Target, an archaeal DUF504 domain-containing protein: MAELKGKSVRSVINRVLWDHSMSPEDFKAVYADRFEGSCKEFSLADVERIEGSFIILKSGTLIPLHRIRKIYDAKTGETMISR

Starting design, a 94-residue minibinder: MSEAERAFRRYVREALREAEEIKREWREKIRREPRSEEDRRRLLRRYRRSVIEGFEDFEAAARLALRVGSEDLFRRVVEMGRQAIRKARKLLEQ

Predicted starting complex, target first:
Amino acid sequence: MAELKGKSVRSVINRVLWDHSMSPEDFKAVYADRFEGSCKEFSLADVERIEGSFIILKSGTLIPLHRIRKIYDAKTGETMISR
Amino acid sequence: MSEAERAFRRYVREALREAEEIKREWREKIRREPRSEEDRRRLLRRYRRSVIEGFEDFEAAARLALRVGSEDLFRRVVEMGRQAIRKARKLLEQ
């Protein structure tokens, strides 16, 4: 696994999406759901693209980058981002 | 400017007007309902996190959509605005 210390949420997601050695379906992102008081999760395979400061999911949902709390590799358990 | 952009700008104006009404109702709720300072602080946090931040995210998304000029983004941001308003009103009932 490539070392991603000190990397932003944007750079981690872009690396996973565009690095041919990585499989986006192995990575999960966690964000806080403001209205339910719980966290929601999505696979990086569900990301269509990043536009400005927003993650655009294939479903059509926009998630601000600053709402992401964690990104991890679900196969290895390695945490890439935690806040 | 295109018809799609004109319609989107109209929606944003209307949504921001409604957001201001909702904020006023929330401030009244925060003044009226708490039985203690702790209760007031809890409501203020909920207001900031669930209402104010939601409208700020919508505004930022709207600026992005206008910068890009994509009908796809217009549609997604309209839905985002509708969600922000619906949830902010739902939380008023609690």

The site on the target spans strand residues including Glu48, Glu51, Phe54 and Leu62, a loop carrying Arg34 and Phe35, and helical His66 and Arg67. The binder meets it with its second and third helices. All structures and outcomes here come from computational prediction, and no binding was measured.

## Candidate 1: positions 49, 57, 64 and 72

Modeled here are alanine in place of Arg49, phenylalanine in place of Asp57, tyrosine in place of Leu64 and glycine in place of Asp72, and they appear to impair binding severely. No reliable pose emerges. Phenylalanine cannot reproduce Asp57's salt bridges to target Arg34 and Arg67, a plausible cost, though any of the changes could contribute.

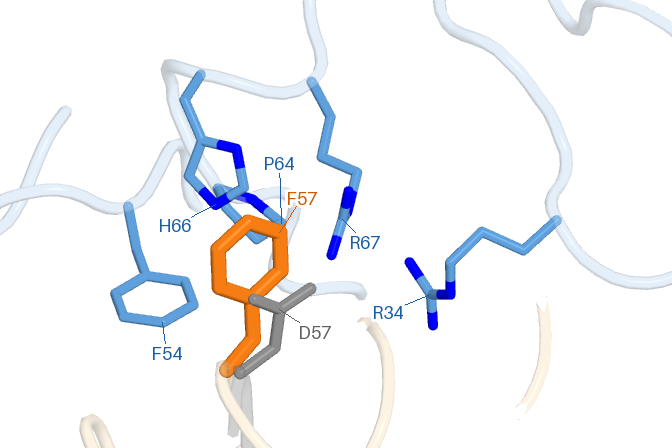
Phenylalanine (orange) in place of Asp57 (gray), overlaid on the earlier pose, with target Arg34, His66 and Arg67 (blue). Here and below, any dashes link polar atoms that lie close in one sampled model; the text goes by what most predictions agree on, which may be fewer bonds.

## Candidate 2: position 54

With the starting design as the baseline, threonine in place of Gly54 raises predicted affinity. This second-helix glycine only grazes target Arg34, whereas threonine packs against target Phe35, probably filling empty space. Binder Glu53 also shifts its salt bridge from target Arg67 to Arg34. This becomes the working design.

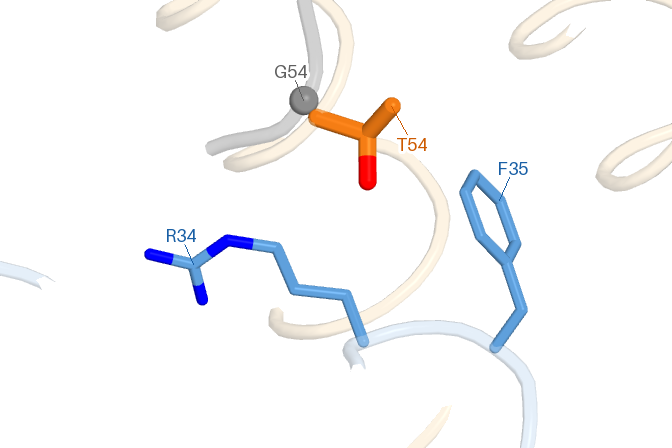
Threonine in place of Gly54, with target Arg34 and Phe35.

## Candidate 3: positions 61 and 87

When valine in place of Ala61 and leucine in place of Lys87 enter the working design, predicted binding is greatly weakened. The complex has no dependable pose. Ala61 lies against target Phe54, where a branched side chain may not fit, but losing Lys87's packing on target Phe35 could also matter.

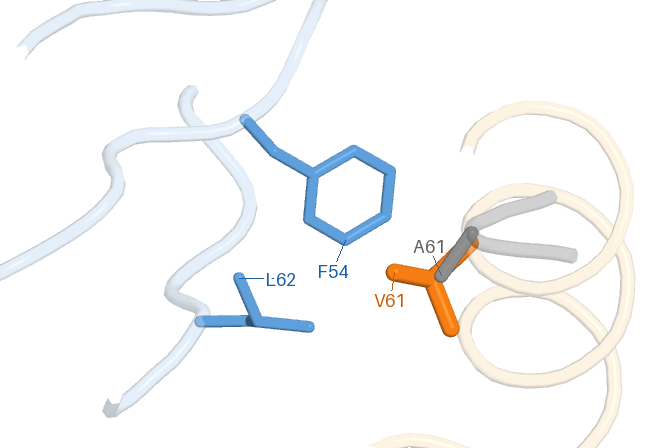
Valine in place of Ala61, with target Phe54 and Leu62.

## Candidate 4: positions 79 and 88

With arginine in place of Glu79 and leucine in place of Ala88, modeled recognition of the target is better. Both sit in the third helix. Leucine packs on target Phe35, which alanine hardly reaches, while arginine brushes target Gly60 where glutamate has no lasting contact. Covering the aromatic ring is a likely benefit, although neither change is tested alone. Both carry forward.

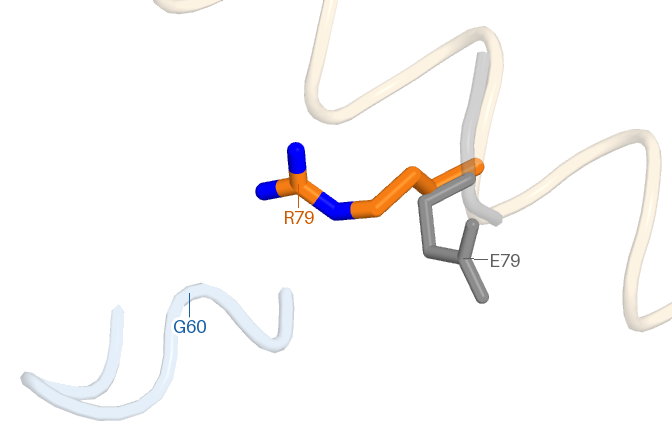
Arginine in place of Glu79, with target Gly60.

## Candidate 5: positions 11, 12, 54 and 62

This model combines phenylalanine in place of Tyr11, alanine in place of Val12, valine in place of Thr54 and valine in place of Ala62, and binding is predicted to improve. Only position 54 touches the target consistently. Valine trades threonine's hydroxyl for a methyl and packs on target Arg34 as well as Phe35, suggesting a nonpolar niche. Binder Met80 also gains packing on target Leu62, while binder Glu53 stops packing on Arg34. Credit cannot be divided, and all four changes join the working design.

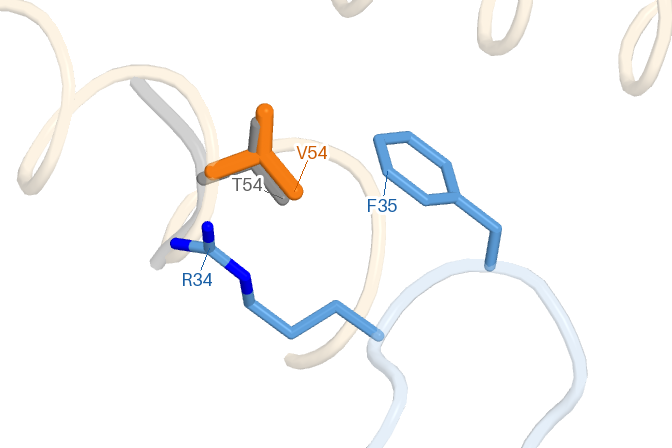
Valine in place of Thr54, with target Arg34 and Phe35.

## Candidate 6: positions 60, 61, 68 and 88

Against the working design, glutamate in place of Ala60, threonine in place of Ala61, phenylalanine in place of Val68 and alanine in place of Leu88 sharply lower predicted affinity. No trustworthy pose remains. Larger polar groups may suit target Phe54 poorly compared with the two alanines. The set also adds bulk beside target Glu51 and shortens a side chain covering target Phe35, so the cause is unresolved.

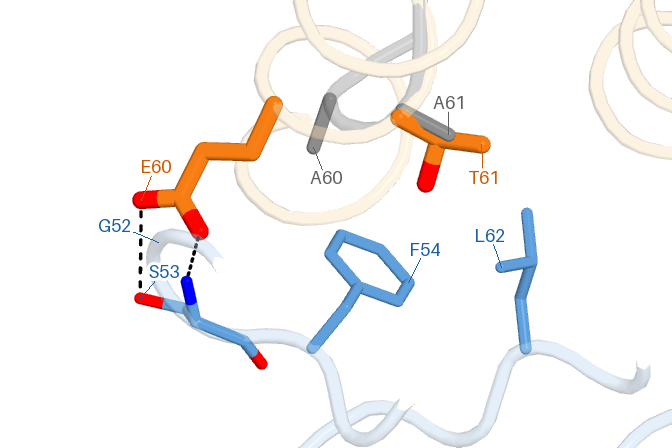
Threonine in place of Ala61 and glutamate in place of Ala60, with target Phe54 and Leu62.

## Candidate 7: position 57

When methionine is introduced in place of Asp57, modeled binding is much weaker. Aspartate packs on target Pro64, hydrogen-bonds to His66 and forms a salt bridge with Arg67. Methionine packs on target Pro64 and Phe54 but makes neither polar bond, and several contacts elsewhere disappear. Nonpolar packing seems a poor substitute for a carboxylate here.

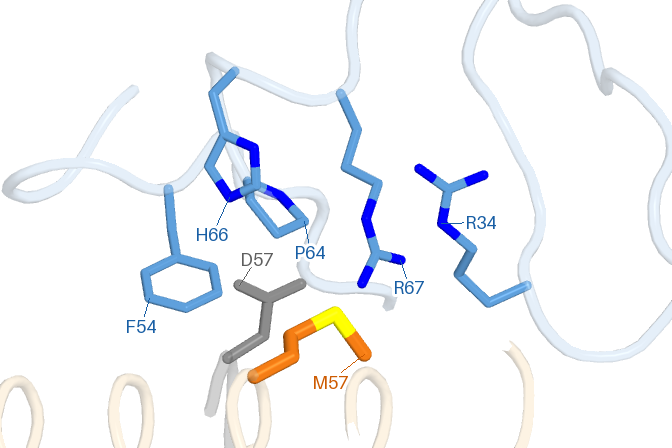
Methionine in place of Asp57, with target Phe54, Pro64, His66 and Arg67.

## Candidate 8: positions 73, 76, 77 and 91

With glutamate in place of Leu73, lysine in place of Arg76, isoleucine in place of Val77 and isoleucine in place of Leu91, predicted recognition is far poorer. The pose becomes uncertain. Arg76 pairs with target Glu48, hydrogen-bonds to the Leu57 backbone and packs on Ile56, Gly60 and Leu62, a network lysine may be unable to match. Glutamate at 73 could also repel target Glu51. Neither explanation is tested separately.

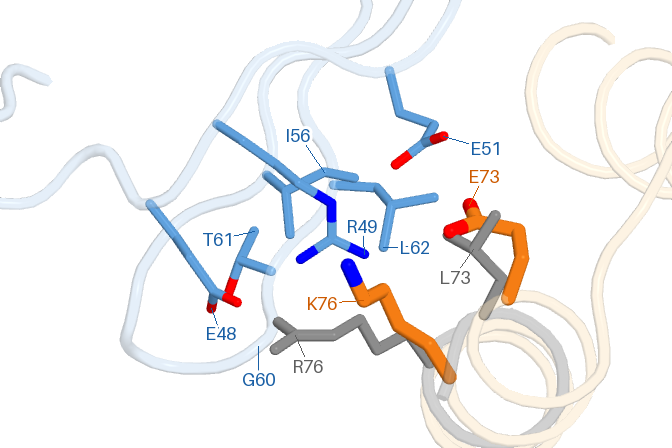
Lysine in place of Arg76 and glutamate in place of Leu73, overlaid on the earlier pose, with target Glu48, Glu51, Ile56 and Leu62.

## Candidate 9: position 60

Valine in place of Ala60 is modeled next, and it appears to leave binding about the same. Both side chains pack on target Phe54. Binder Glu53 and Asp57 gain packing on target His66 without evident benefit, and the working design keeps alanine.

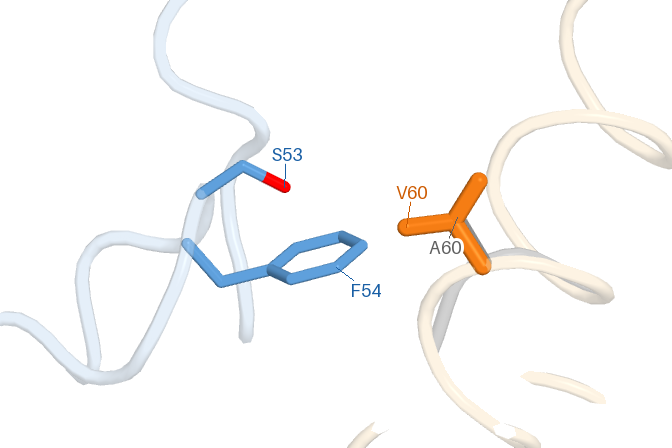
Valine in place of Ala60, with target Ser53 and Phe54.

## Candidate 10: position 64

Relative to the working design, tyrosine in place of Leu64 lowers predicted affinity. Leucine packs on target Glu51 and Phe54. Tyrosine adds a hydrogen bond to Glu51 and reaches target Gly52, but leaves Phe54, while binder Ala60 and Val68 lose their packing too. The new bond apparently does not repay the disturbed fit.

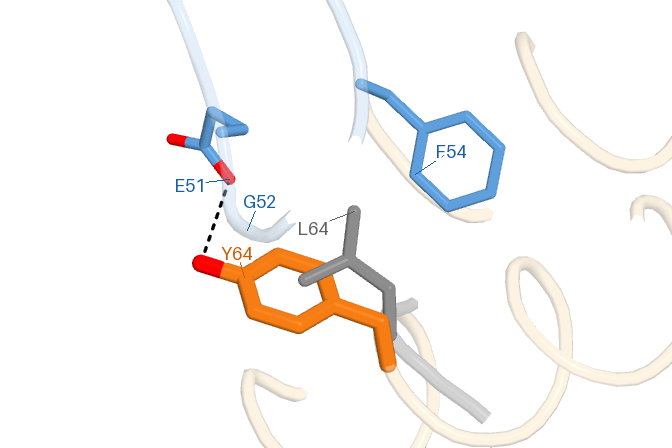
Tyrosine in place of Leu64, with target Glu51, Gly52 and Phe54.

## Candidate 11: positions 53, 54, 60 and 80

Introducing arginine in place of Glu53, isoleucine in place of Val54, isoleucine in place of Ala60 and histidine in place of Met80 weakens predicted binding drastically. No convincing pose forms. In the working design Glu53 again pairs with target Arg67, so reversing its charge may cause repulsion. The other changes alter side chains packed on target Phe35, Phe54 and Leu62 and could share the blame.

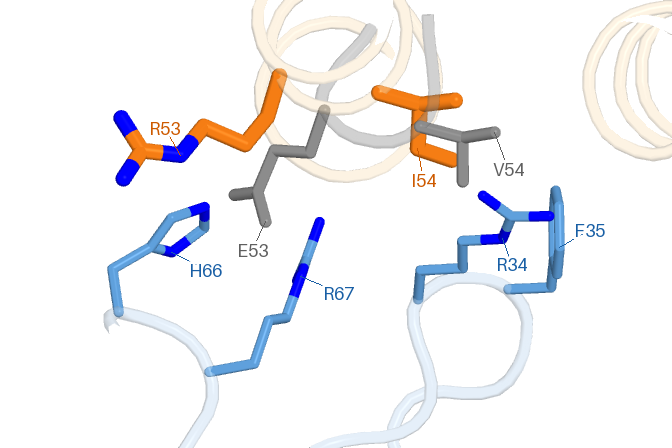
Isoleucine in place of Val54 and arginine in place of Glu53, with target Arg34, Phe35 and Arg67.

## Candidate 12: position 53

With asparagine in place of Glu53, computed recognition of the target is poorer. The shorter, neutral side chain gives up the salt bridge to target Arg67 and merely skims Arg34. This suggests that negative charge, reach or both matter here.

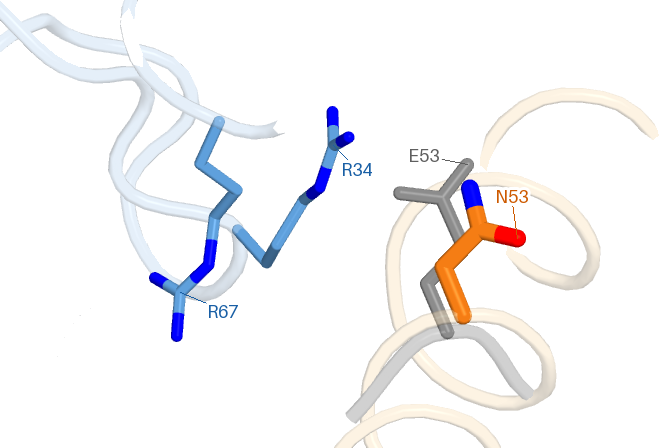
Asparagine in place of Glu53, with target Arg34 and Arg67.

## Candidate 13: positions 49, 57, 64 and 91

Modeled together, lysine in place of Arg49, glutamate in place of Asp57, methionine in place of Leu64 and phenylalanine in place of Leu91 appear to leave binding largely unaffected. Glutamate keeps the bonds to target His66 and Arg67 and adds a salt bridge to Arg34. Methionine and phenylalanine preserve the earlier packing, and position 49 stays peripheral. Contacts lost at binder Asp72 and Leu73 may offset any gain. The working design stands.

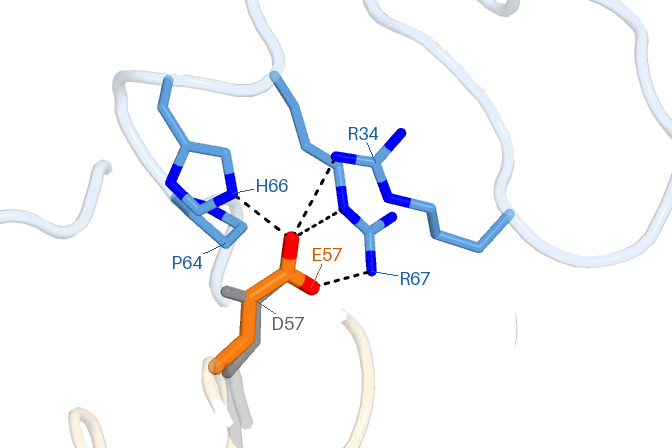
Glutamate in place of Asp57, with target Arg34, Pro64, His66 and Arg67.

## Candidate 14: positions 60 and 68

Valine in place of Ala60 with isoleucine in place of Val68 keeps predicted affinity near that of the working design. The two positions still pack on target Phe54 and Glu51, respectively, although binder Leu73 loses touch with Glu51. Modest nonpolar growth seems tolerated, but neither change is kept.

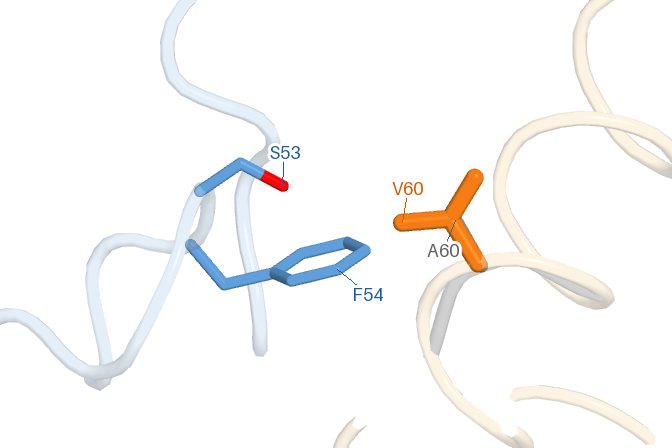
Valine in place of Ala60, with target Ser53 and Phe54.

## Candidate 15: position 73

When glutamine goes in place of Leu73, predicted binding is severely weakened. Leucine packs on target Glu51, while glutamine only grazes target Arg49, Ile56 and Leu62. Binder Asp72 loses its salt bridge to target Arg49, and binder Arg76 its bond to the target's Leu57 backbone. Since Candidate 14 tolerates losing the Glu51 contact, leucine may matter more as nonpolar support for its neighbors.

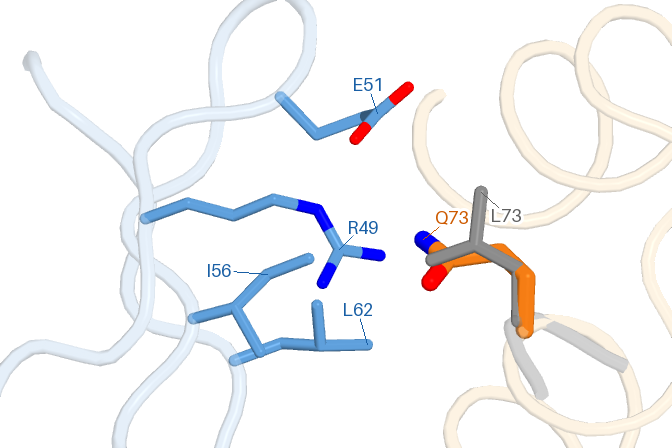
Glutamine in place of Leu73, with target Arg49, Glu51, Ile56 and Leu62.

## Candidate 16: positions 53, 73, 79 and 91

With leucine in place of Glu53, alanine in place of Leu73, glutamine in place of Arg79 and methionine in place of Leu91, modeled recognition is much poorer. No credible pose results. The set removes the charge facing target Arg67, shrinks position 73 and replaces an arginine that now bonds to the target's Ser59 backbone. Earlier single changes make 53 and 73 likely contributors.

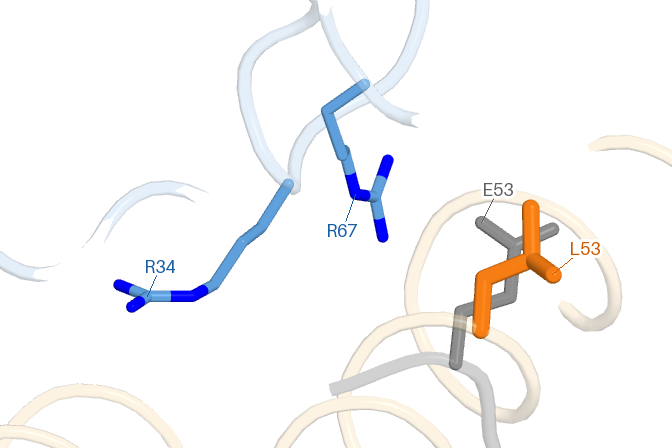
Leucine in place of Glu53, with target Arg34 and Arg67.

## What the predictions favor

The best design overall is Candidate 5: MSEAERAFRRFAREALREAEEIKREWREKIRREPRSEEDRRRLLRRYRRSVIEVFEDFEAAVRLALRVGSEDLFRRVVRMGRQAIRKLRKLLEQ

It has a confidently modeled interface and is predicted to bind far better than the start, carrying Phe11, Ala12, Val54, Val62, Arg79 and Leu88.

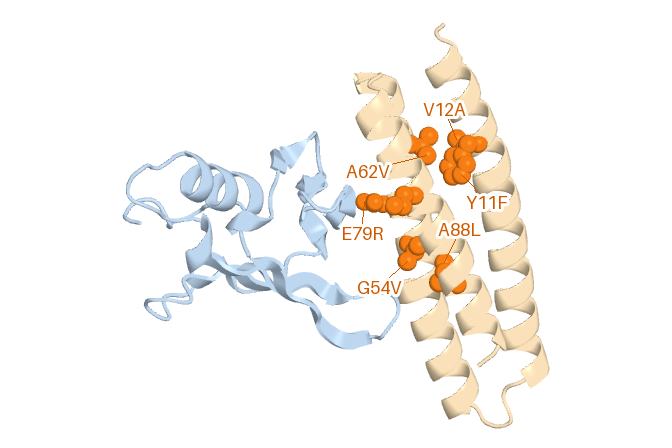
The final complex, with the target pale blue, the binder pale orange and side chains that differ from the start as orange spheres.

The predictions favor nonpolar cover for target Phe35, supplied by binder Val54, Leu88 and Leu91, and acidic side chains at binder 53 and 57, facing target Arg67. Against target Phe54, they favor alanine or valine at binder 60 and leucine or possibly methionine at 64. Binder Ala61, Arg76 and Met80 are worth retaining for their contacts, though they are only ever changed alongside other residues. Binder position 73 appears to need a nonpolar side chain such as leucine.

The changes to avoid, by these predictions, are removing either acid, making 73 polar and putting tyrosine at 64, even when the replacement offers new contacts.